# Designing an antibody Fv against a BON domain-containing protein

This site poses a mixed chemical problem. Valines and an alanine on a helix and the neighbouring strands offer nonpolar surface, but they lie among arginines, a lysine and an aspartate. A binder has to cover the nonpolar part without stranding the charges. The target was a BON domain-containing protein from Gammaproteobacteria bacterium SG8_31.

Target sequence: MDEGEGDVDATWASSYSSTDEDSELARRIGHRLEADPALEKEDLHVQVRRGVVTLKGEVTDIQTLDRAVQTAAGVEGVRRVVSKLTVEVSPS

Starting Fv: VH: EVKLLESGPGLVAPSESLSITCTISGFLLTYSIDSWIRQPPGKGLEWLGVIFTNGNTDFNSLFKSRLSITRDNSKSQVFLEMDSLQTDDTAMYYCAKYIYSFNMEYWGQGTSVTVSS VL: EIVMTQSPKFMSTSIGDRVNITCKATQNIDDEVTWYQQKPGQSPQALIFLADDRFTGVPARFTGSGSGTDFTLTINNVKSEDLADYFCLQLLYAPYTFGSGTKLEIK

Modelled complex:
């Protein structure tokens, strides 16, 4: 191992192990959101902590918001979805 | 408007079983978490269990062997079953629903259950 | 089981005051705290989720704060309709557990 490993061993290993499952879950959710034609153009952000999924971003309408939540809630390993999505308000 | 209404037996004899139905009405989204909570007279709230969107359940370990939670989406109903009731199971029983898309949580008005001979 | 120690148990305050109600968890629960209001004769109503996010329709005078083990519900500009019991709930580790409650009275 190179000598740089010792600089981050204890802190890195502890932090890394606590987020591995969450990071994989976030990637799976993100992939499904990007693969959905109704959602692919939306700028959606996914955060996962211990199976709790937080969705952030601004979406075009309530149907799109609900679809994003539905997609996230359907992924195996998700305990709960928290929506911090907002619907874009038209200036009309 | 989403409304929840618990319907239960009122009075139950010791060692008998409790069955409570939570009926949901109003505008209803399918993606939600349903929970059961009780409040013994003069005491705080006790979480009993939950049924998740995917149908999985989780229960308070103090009651786990005695509880069952099921859901029938076609009837808009959630069911609580509790076995082997004793007098300290006397409480107000509530159902609650959290709706993901709106970050809204609704509670029923509660149904009083008294365990007495 | 995670114990949620809530304080004070009882508080008497005046209309217009600022009130703080605290919950302390026996272990780290990140921000997985929900606050509830239960008015006399009514079922609980949800106020705050994830420690500091208001449920839809909850007035802005209710705010939440904290993370880890220490959490606070703040009621700004107390109104007569705020007479209620207030409860915290932790939602990270089953069995999910409520605080013992705080009774708020208006002088």

All structures and binding outcomes here were computed predictions, not measurements. H: and L: mark the binder's heavy and light chains, each numbered sequentially, and residues without a prefix belong to the target.

## 1. H:Ser101 and L:Tyr93

The first design put threonine in place of H:Ser101, which hydrogen-bonded to Asp66 on the helix, and threonine in place of L:Tyr93, which grazed Arg50. Binding was predicted to worsen, and no reliable pose emerged. Threonine keeps a hydroxyl, but its extra methyl may have crowded the helix. Losing the light-chain ring could also have been responsible.

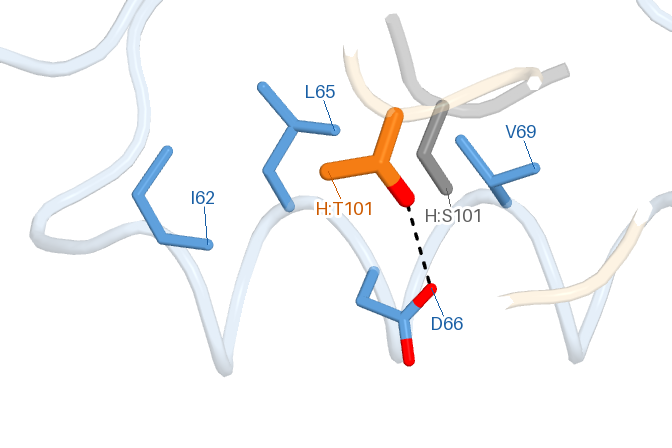
Threonine in place of H:Ser101 near Ile62, Leu65, Asp66 and Val69, with the old side chain gray, the new one orange and the target's residues blue. Here and below, any dashes link polar atoms that lie close in one sampled model; a bond that most other predictions lack is treated as absent in the text.

## 2. H:Tyr98 and L:Leu92

Phenylalanine went in place of H:Tyr98, which brushed Val81 and Val82, and histidine in place of L:Leu92, which packed against Arg50. The pair was expected to leave affinity intact. H:Phe98 stayed peripheral, while L:His92 kept the packing and added a hydrogen bond to Arg50. L:Glu32 gained a salt bridge to that arginine, and H:Tyr31 reached Ala73. The new polar contacts may only have repaid the cost of displacing water.

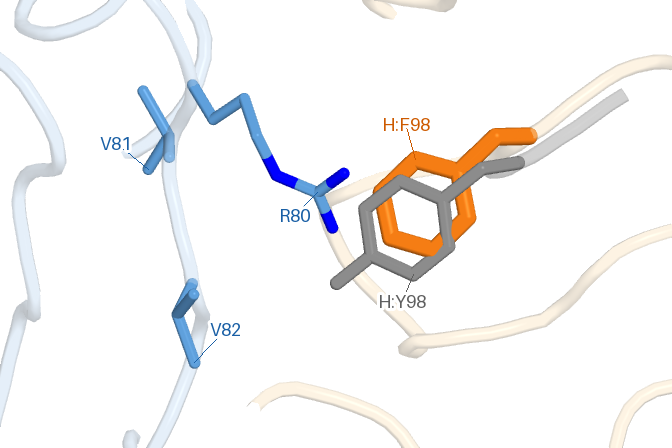
Phenylalanine in place of H:Tyr98, near Arg80, Val81 and Val82.

## 3. H:Leu29 and H:Ile33

This design carried lysine in place of H:Leu29, which had no stable target contact, and glutamate in place of H:Ile33, which skimmed Arg79. Modelling suggested that the binder retained its affinity. H:Lys29 found no steady partner, but H:Glu33 packed and paired with Arg80 in a shifted pose. H:Asp58 gained a salt bridge to Arg79, while the H:Asn103 bond to Ser83 and the L:Asp30 bridge to Arg50 disappeared. Gains and losses apparently cancelled.

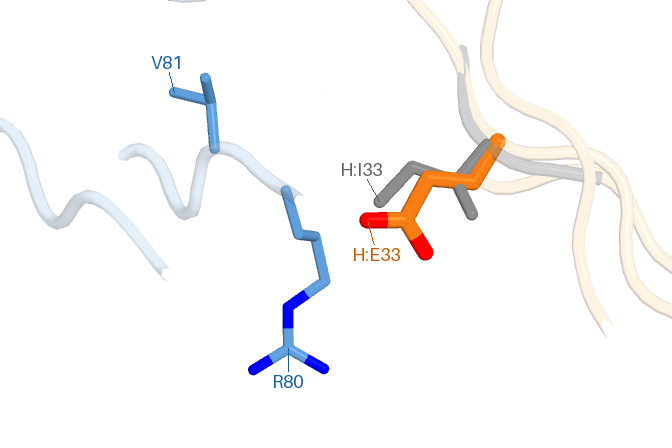
Glutamate in place of H:Ile33, near Arg80 and Val81, with the old binder laid onto the new pose.

## 4. H:Tyr31

H:Tyr31, in CDR-H1, packed against Gln70 on the helix and hydrogen-bonded to it. With methionine in its place, the predicted result was parity with the running best. The flexible, nonpolar chain lay against Gln70 and Ala73 without the hydrogen bond, suggesting that the bond was dispensable.

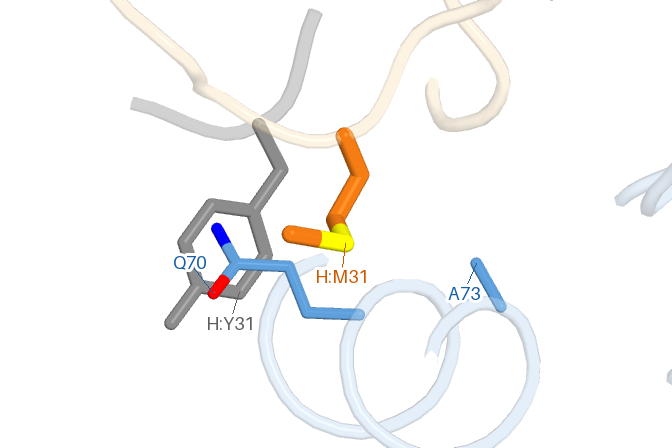
Methionine in place of H:Tyr31, near Gln70 and Ala73.

## 5. H:Tyr31

Next came asparagine in place of H:Tyr31, the partner of Gln70. Computationally, this binder bound comparably to the running best. The small amide still packed against Gln70, so a large ring did not seem necessary there.

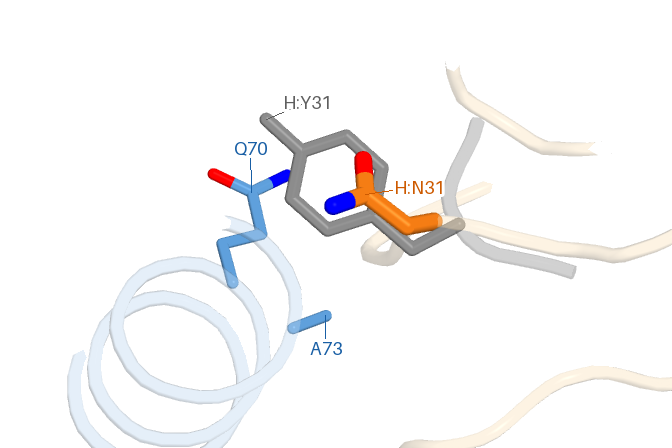
Asparagine in place of H:Tyr31, near Gln70 and Ala73.

## 6. L:Asp30 and L:Leu91

Glutamate went in place of L:Asp30, which formed a salt bridge with Arg50, and glutamine in place of L:Leu91, which grazed Arg79 and Arg80. Predicted binding held. The longer acid switched to Arg49, probably trading one ion pair for a similar one. L:Gln91 hydrogen-bonded to Arg79 through its own backbone, a contact that needs no particular side chain.

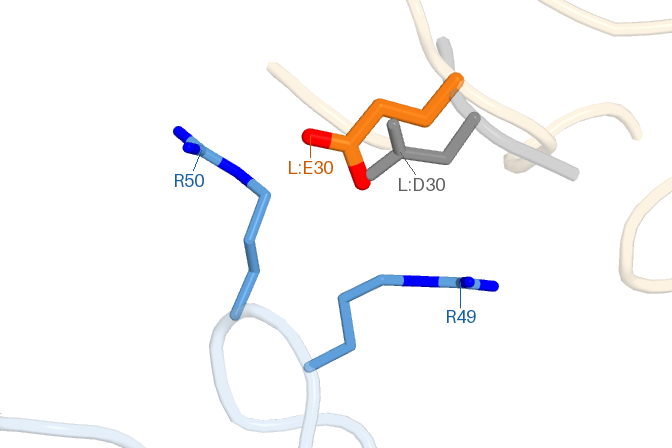
Glutamate in place of L:Asp30, near Arg49 and Arg50.

## 7. H:Ser101 and L:Leu92

Isoleucine in place of H:Ser101, the partner of Asp66, was combined with lysine in place of L:Leu92, which lay against Arg50. These edits were expected to lower affinity, and the pose was too uncertain to read. Isoleucine is branched like threonine and has no hydroxyl for Asp66, while lysine would bring positive charge beside an arginine. Either could have hurt.

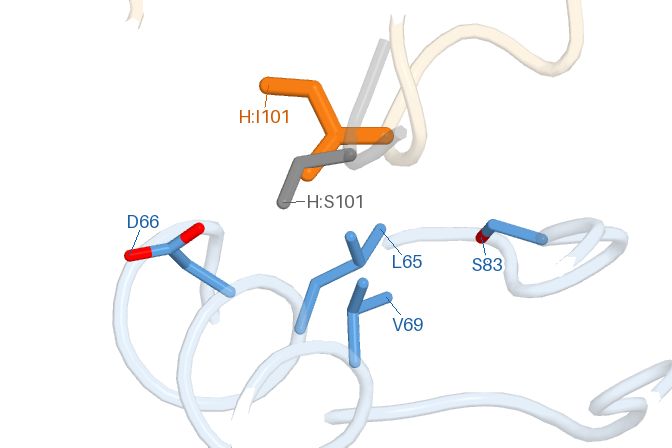
Isoleucine in place of H:Ser101, near Leu65, Asp66, Val69 and Ser83.

## 8. H:Tyr31 and H:Asn103

Phenylalanine went in place of H:Tyr31, beside Gln70, and isoleucine in place of H:Asn103, which hydrogen-bonded to the backbone of Ser83. In the model the binder lost affinity and had no dependable pose. Since H:31 had tolerated other residues, the likelier cause was H:Ile103, whose side chain cannot hydrogen-bond to a strand. Neither edit was tested alone.

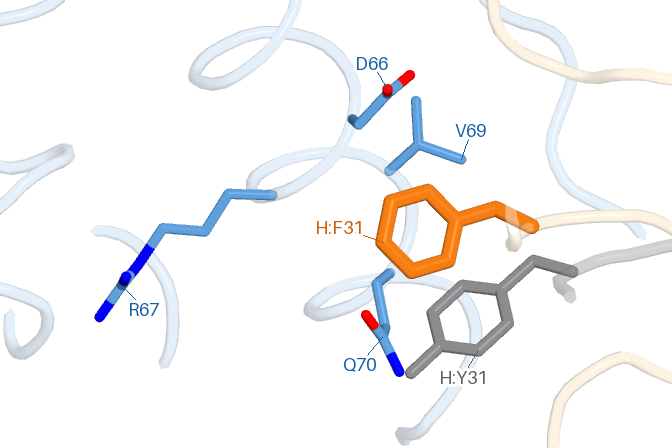
Phenylalanine in place of H:Tyr31, near Asp66, Arg67, Val69 and Gln70.

## 9. H:Tyr31 and L:Leu91

This design had arginine in place of H:Tyr31, next to Gln70, and methionine in place of L:Leu91, at the fringe of Arg79 and Arg80. Its computed binding matched the running best. H:Arg31 packed against Gln70, and L:Met91 only brushed Arg79. Tolerance of a charge suggested that H:31 was partly exposed to solvent.

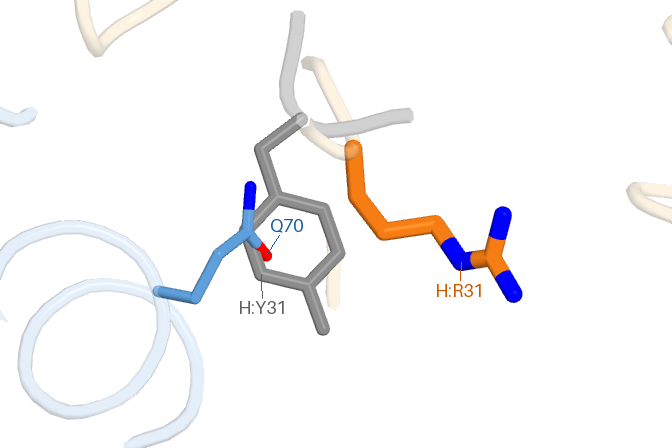
Arginine in place of H:Tyr31, near Gln70.

## 10. H:Tyr31 and L:Leu91

The same residues, facing Gln70 and the Arg79–Arg80 stretch, changed again: isoleucine in place of H:Tyr31 and phenylalanine in place of L:Leu91. Computationally, the design bound much as the running best did. H:Ile31 kept the Gln70 packing. L:Phe91 packed against Arg80 and bonded to Arg79 through its own backbone. Rings can suit arginine, but the added contact brought no evident net benefit.

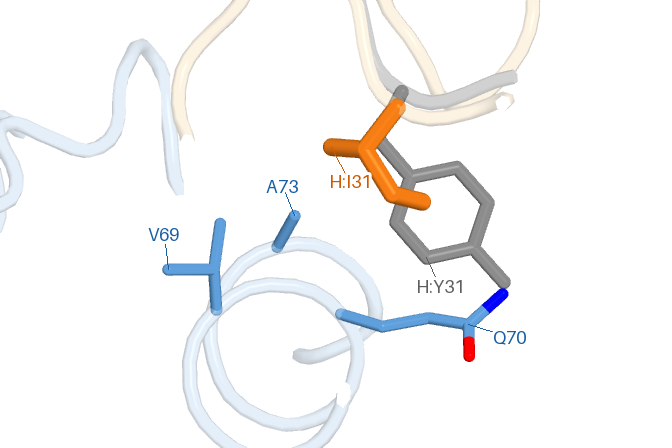
Isoleucine in place of H:Tyr31, near Val69, Gln70 and Ala73.

## 11. H:Phe52

Tyrosine went in place of H:Phe52, a CDR-H2 residue in faint contact with Arg79. Binding was predicted to hold. The ring now packed against Arg79, and H:Tyr31 reached Ala73. Closer contact with a flexible surface arginine was perhaps worth little.

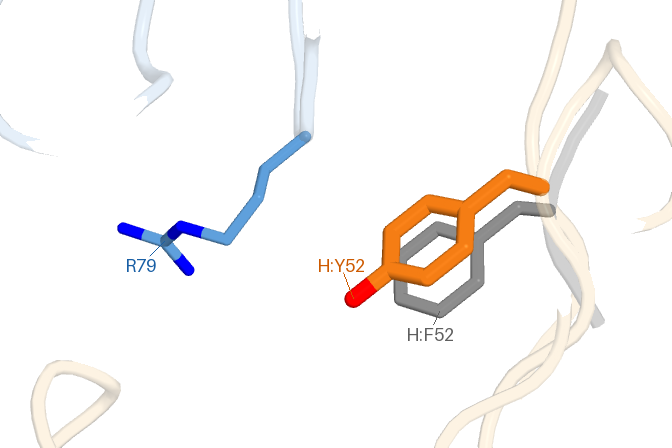
Tyrosine in place of H:Phe52, near Arg79.

## 12. H:Asn54 and L:Leu92

Glutamine went in place of H:Asn54, which had no consistent contact, and alanine in place of L:Leu92, which packed against Arg50. The edits were expected to raise affinity, and this became the running best. H:Gln54 just reached Ala73, and the backbone of L:Ala92 hydrogen-bonded to Arg50. That arginine also gained a salt bridge from L:Glu32 and packing from L:Tyr93. Trimming the leucine may have let Arg50 settle among these partners, though the glutamine's share was unknown.

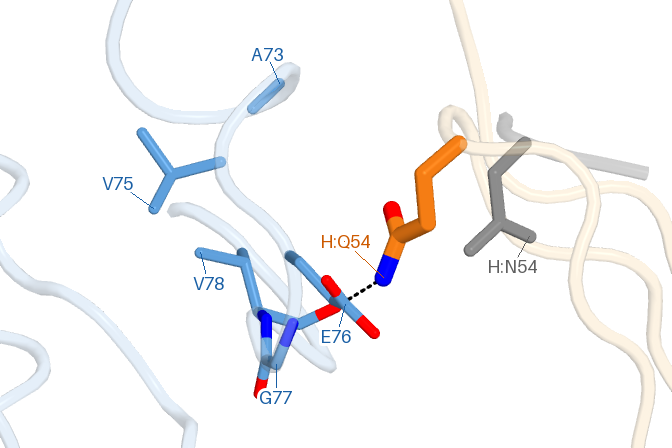
Glutamine in place of H:Asn54, near Ala73, Val75, Glu76, Gly77 and Val78.

## 13. H:Asn103 and L:Leu50

Glutamine in place of H:Asn103, which bonded to the Ser83 backbone, came with tyrosine in place of L:Leu50, which grazed Val52 and Val82. Modelling suggested a large loss of affinity, with no trustworthy pose. A longer amide may have overshot the fixed backbone, or the ring may have crowded the valines. Both designs that replaced H:Asn103 fell back, but each carried a second edit.

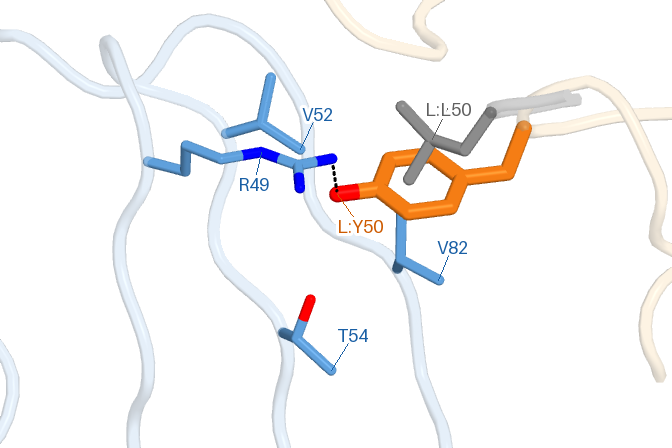
Tyrosine in place of L:Leu50, near Arg49, Val52, Thr54 and Val82.

## 14. H:Ser32

The sole edit was glycine in place of H:Ser32, which made no lasting contact with the target. The predicted result was a gain over the running best, and the edit was kept. Glycine made no steady contact either, so the contacts did not explain it. Its backbone freedom may have eased the conformation of CDR-H1.

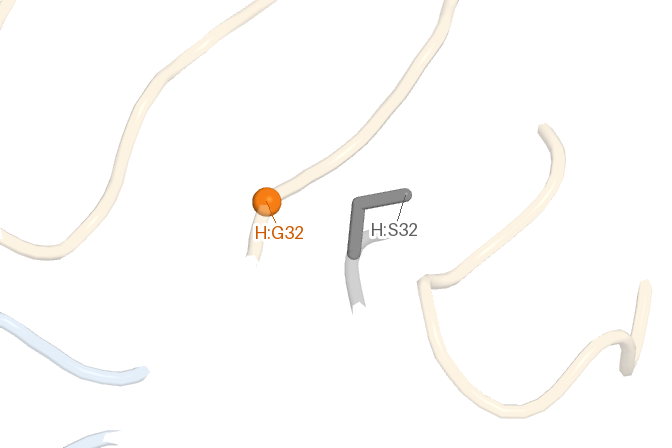
Glycine in place of H:Ser32, with no target residue close enough to be drawn.

## 15. L:Tyr93

Tryptophan went in place of L:Tyr93, which by now packed against Arg50. Computationally, binding was comparable to the running best. The indole packed against the same arginine, suggesting that tyrosine already supplied enough aromatic surface.

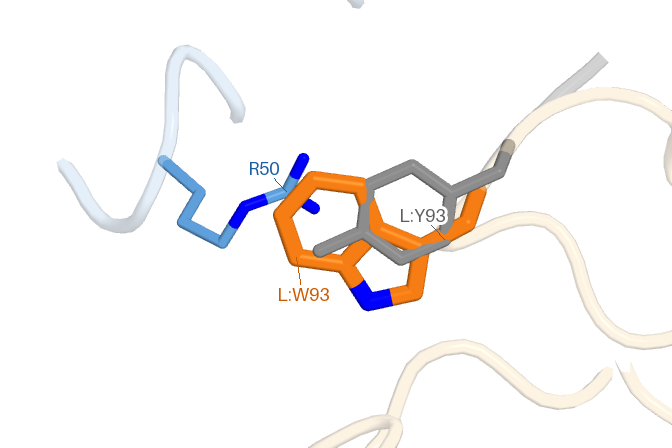
Tryptophan in place of L:Tyr93, near Arg50.

## 16. H:Tyr31 and L:Ala92

Asparagine went in place of H:Tyr31, still bonded to Gln70, and leucine in place of L:Ala92, which in this model only skimmed Arg50 and Arg79. Predicted binding worsened. H:Asn31 merely grazed Gln70. L:Leu92 packed against Arg50, which regained L:Asp30 but lost L:Glu32 and L:Tyr93. Asparagine had been neutral in design 5, albeit on an earlier background, so the leucine was the likelier cause.

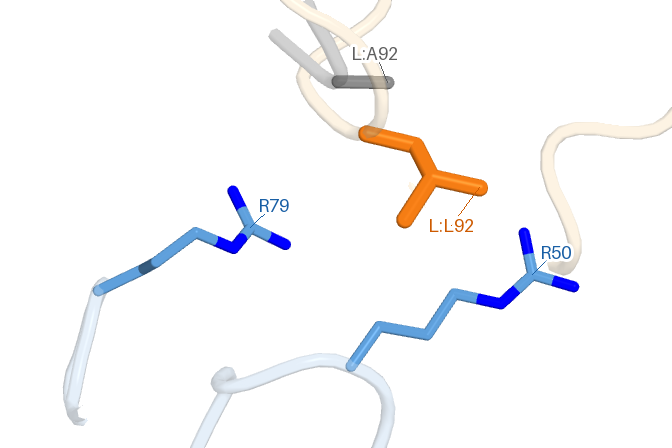
Leucine in place of L:Ala92, near Arg50 and Arg79.

## 17. H:Tyr100

H:Tyr100, in CDR-H3, packed against Val69, Ala73, Arg80 and Val81, spanning helix and strand. Tryptophan in its place was expected to leave affinity intact. The larger ring exchanged Val69 for Arg79, and H:Ser101 took up packing against Val69. Either aromatic seemed able to serve this patch.

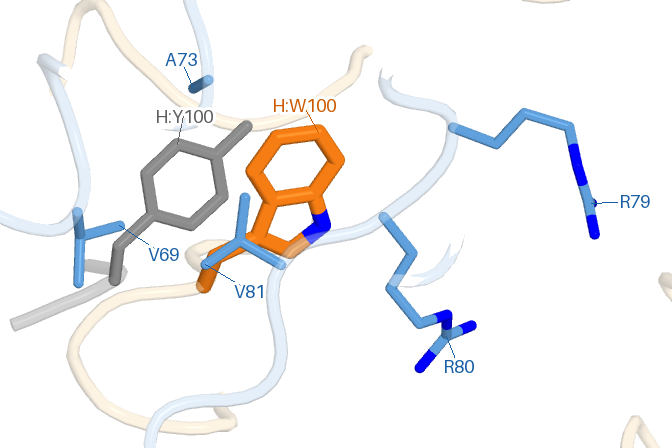
Tryptophan in place of H:Tyr100, near Val69, Ala73, Arg79, Arg80 and Val81.

## 18. H:Phe52 and L:Leu91

Isoleucine went in place of H:Phe52, which brushed Arg79, and serine in place of L:Leu91, which brushed Arg79 and Arg80. Modelling suggested that the binder gained affinity, and both edits were kept. H:Ile52 lightly touched Val78 and Arg79, and L:Ser91 only Arg79. Such faint contacts explained little. Less bulk may have given the arginines room, but neither edit was isolated.

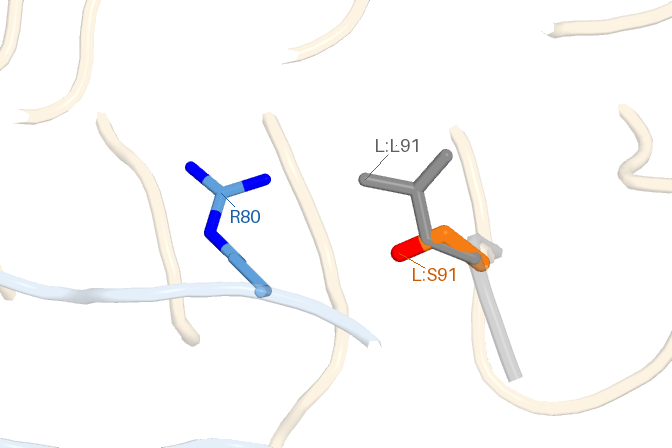
Serine in place of L:Leu91, near Arg80.

## The final design

Design 18 was the best overall, carrying H:Gly32, H:Ile52, H:Gln54, L:Ser91 and L:Ala92. Its predicted binding was far better than that of the starting Fv, although the modelled interface was only moderately certain.

Final Fv: VH: EVKLLESGPGLVAPSESLSITCTISGFLLTYGIDSWIRQPPGKGLEWLGVIITQGNTDFNSLFKSRLSITRDNSKSQVFLEMDSLQTDDTAMYYCAKYIYSFNMEYWGQGTSVTVSS VL: EIVMTQSPKFMSTSIGDRVNITCKATQNIDDEVTWYQQKPGQSPQALIFLADDRFTGVPARFTGSGSGTDFTLTINNVKSEDLADYFCLQSAYAPYTFGSGTKLEIK

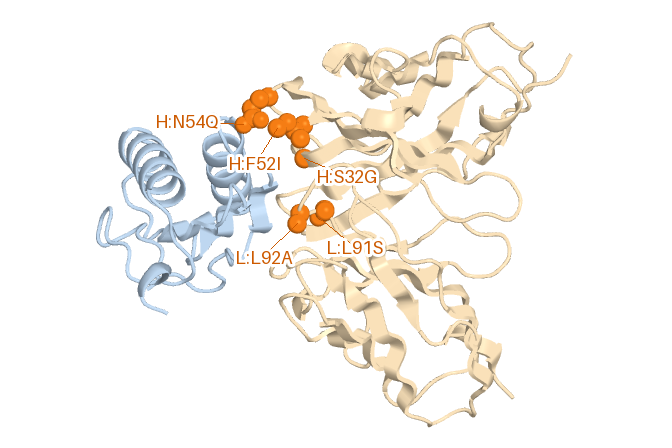
The whole final complex, with the target pale blue, the binder pale orange and side chains that differ from the start as orange spheres.

## What this target wants

The predictions favored an aromatic at H:100, over Val69, Ala73, Arg80 and Val81. Around it, H:Phe102 packed against Ile62, H:Tyr98 packed against Arg80 and bonded to the Val81 backbone, and L:Phe49 and L:Leu50 covered Val82. Short polar side chains suited H:101 and H:103, where serine met Asp66 and asparagine met the Ser83 backbone.

The basic residues were met by acids: L:Asp31 at Arg49, L:Glu32 at Arg50 and Arg79, and L:Asp53 at Lys84. Near the arginines, the predictions favored alanine at L:92 beside an aromatic at L:93, and the smaller pair of H:Ile52 and L:Ser91. Glycine was preferred to serine at H:32, while H:31 accepted varied chemistry.

The edits to avoid, on evidence from paired changes only, were branched residues at H:101, replacements of H:Asn103, tyrosine at L:50, threonine at L:93, and lysine or a return to leucine at L:92.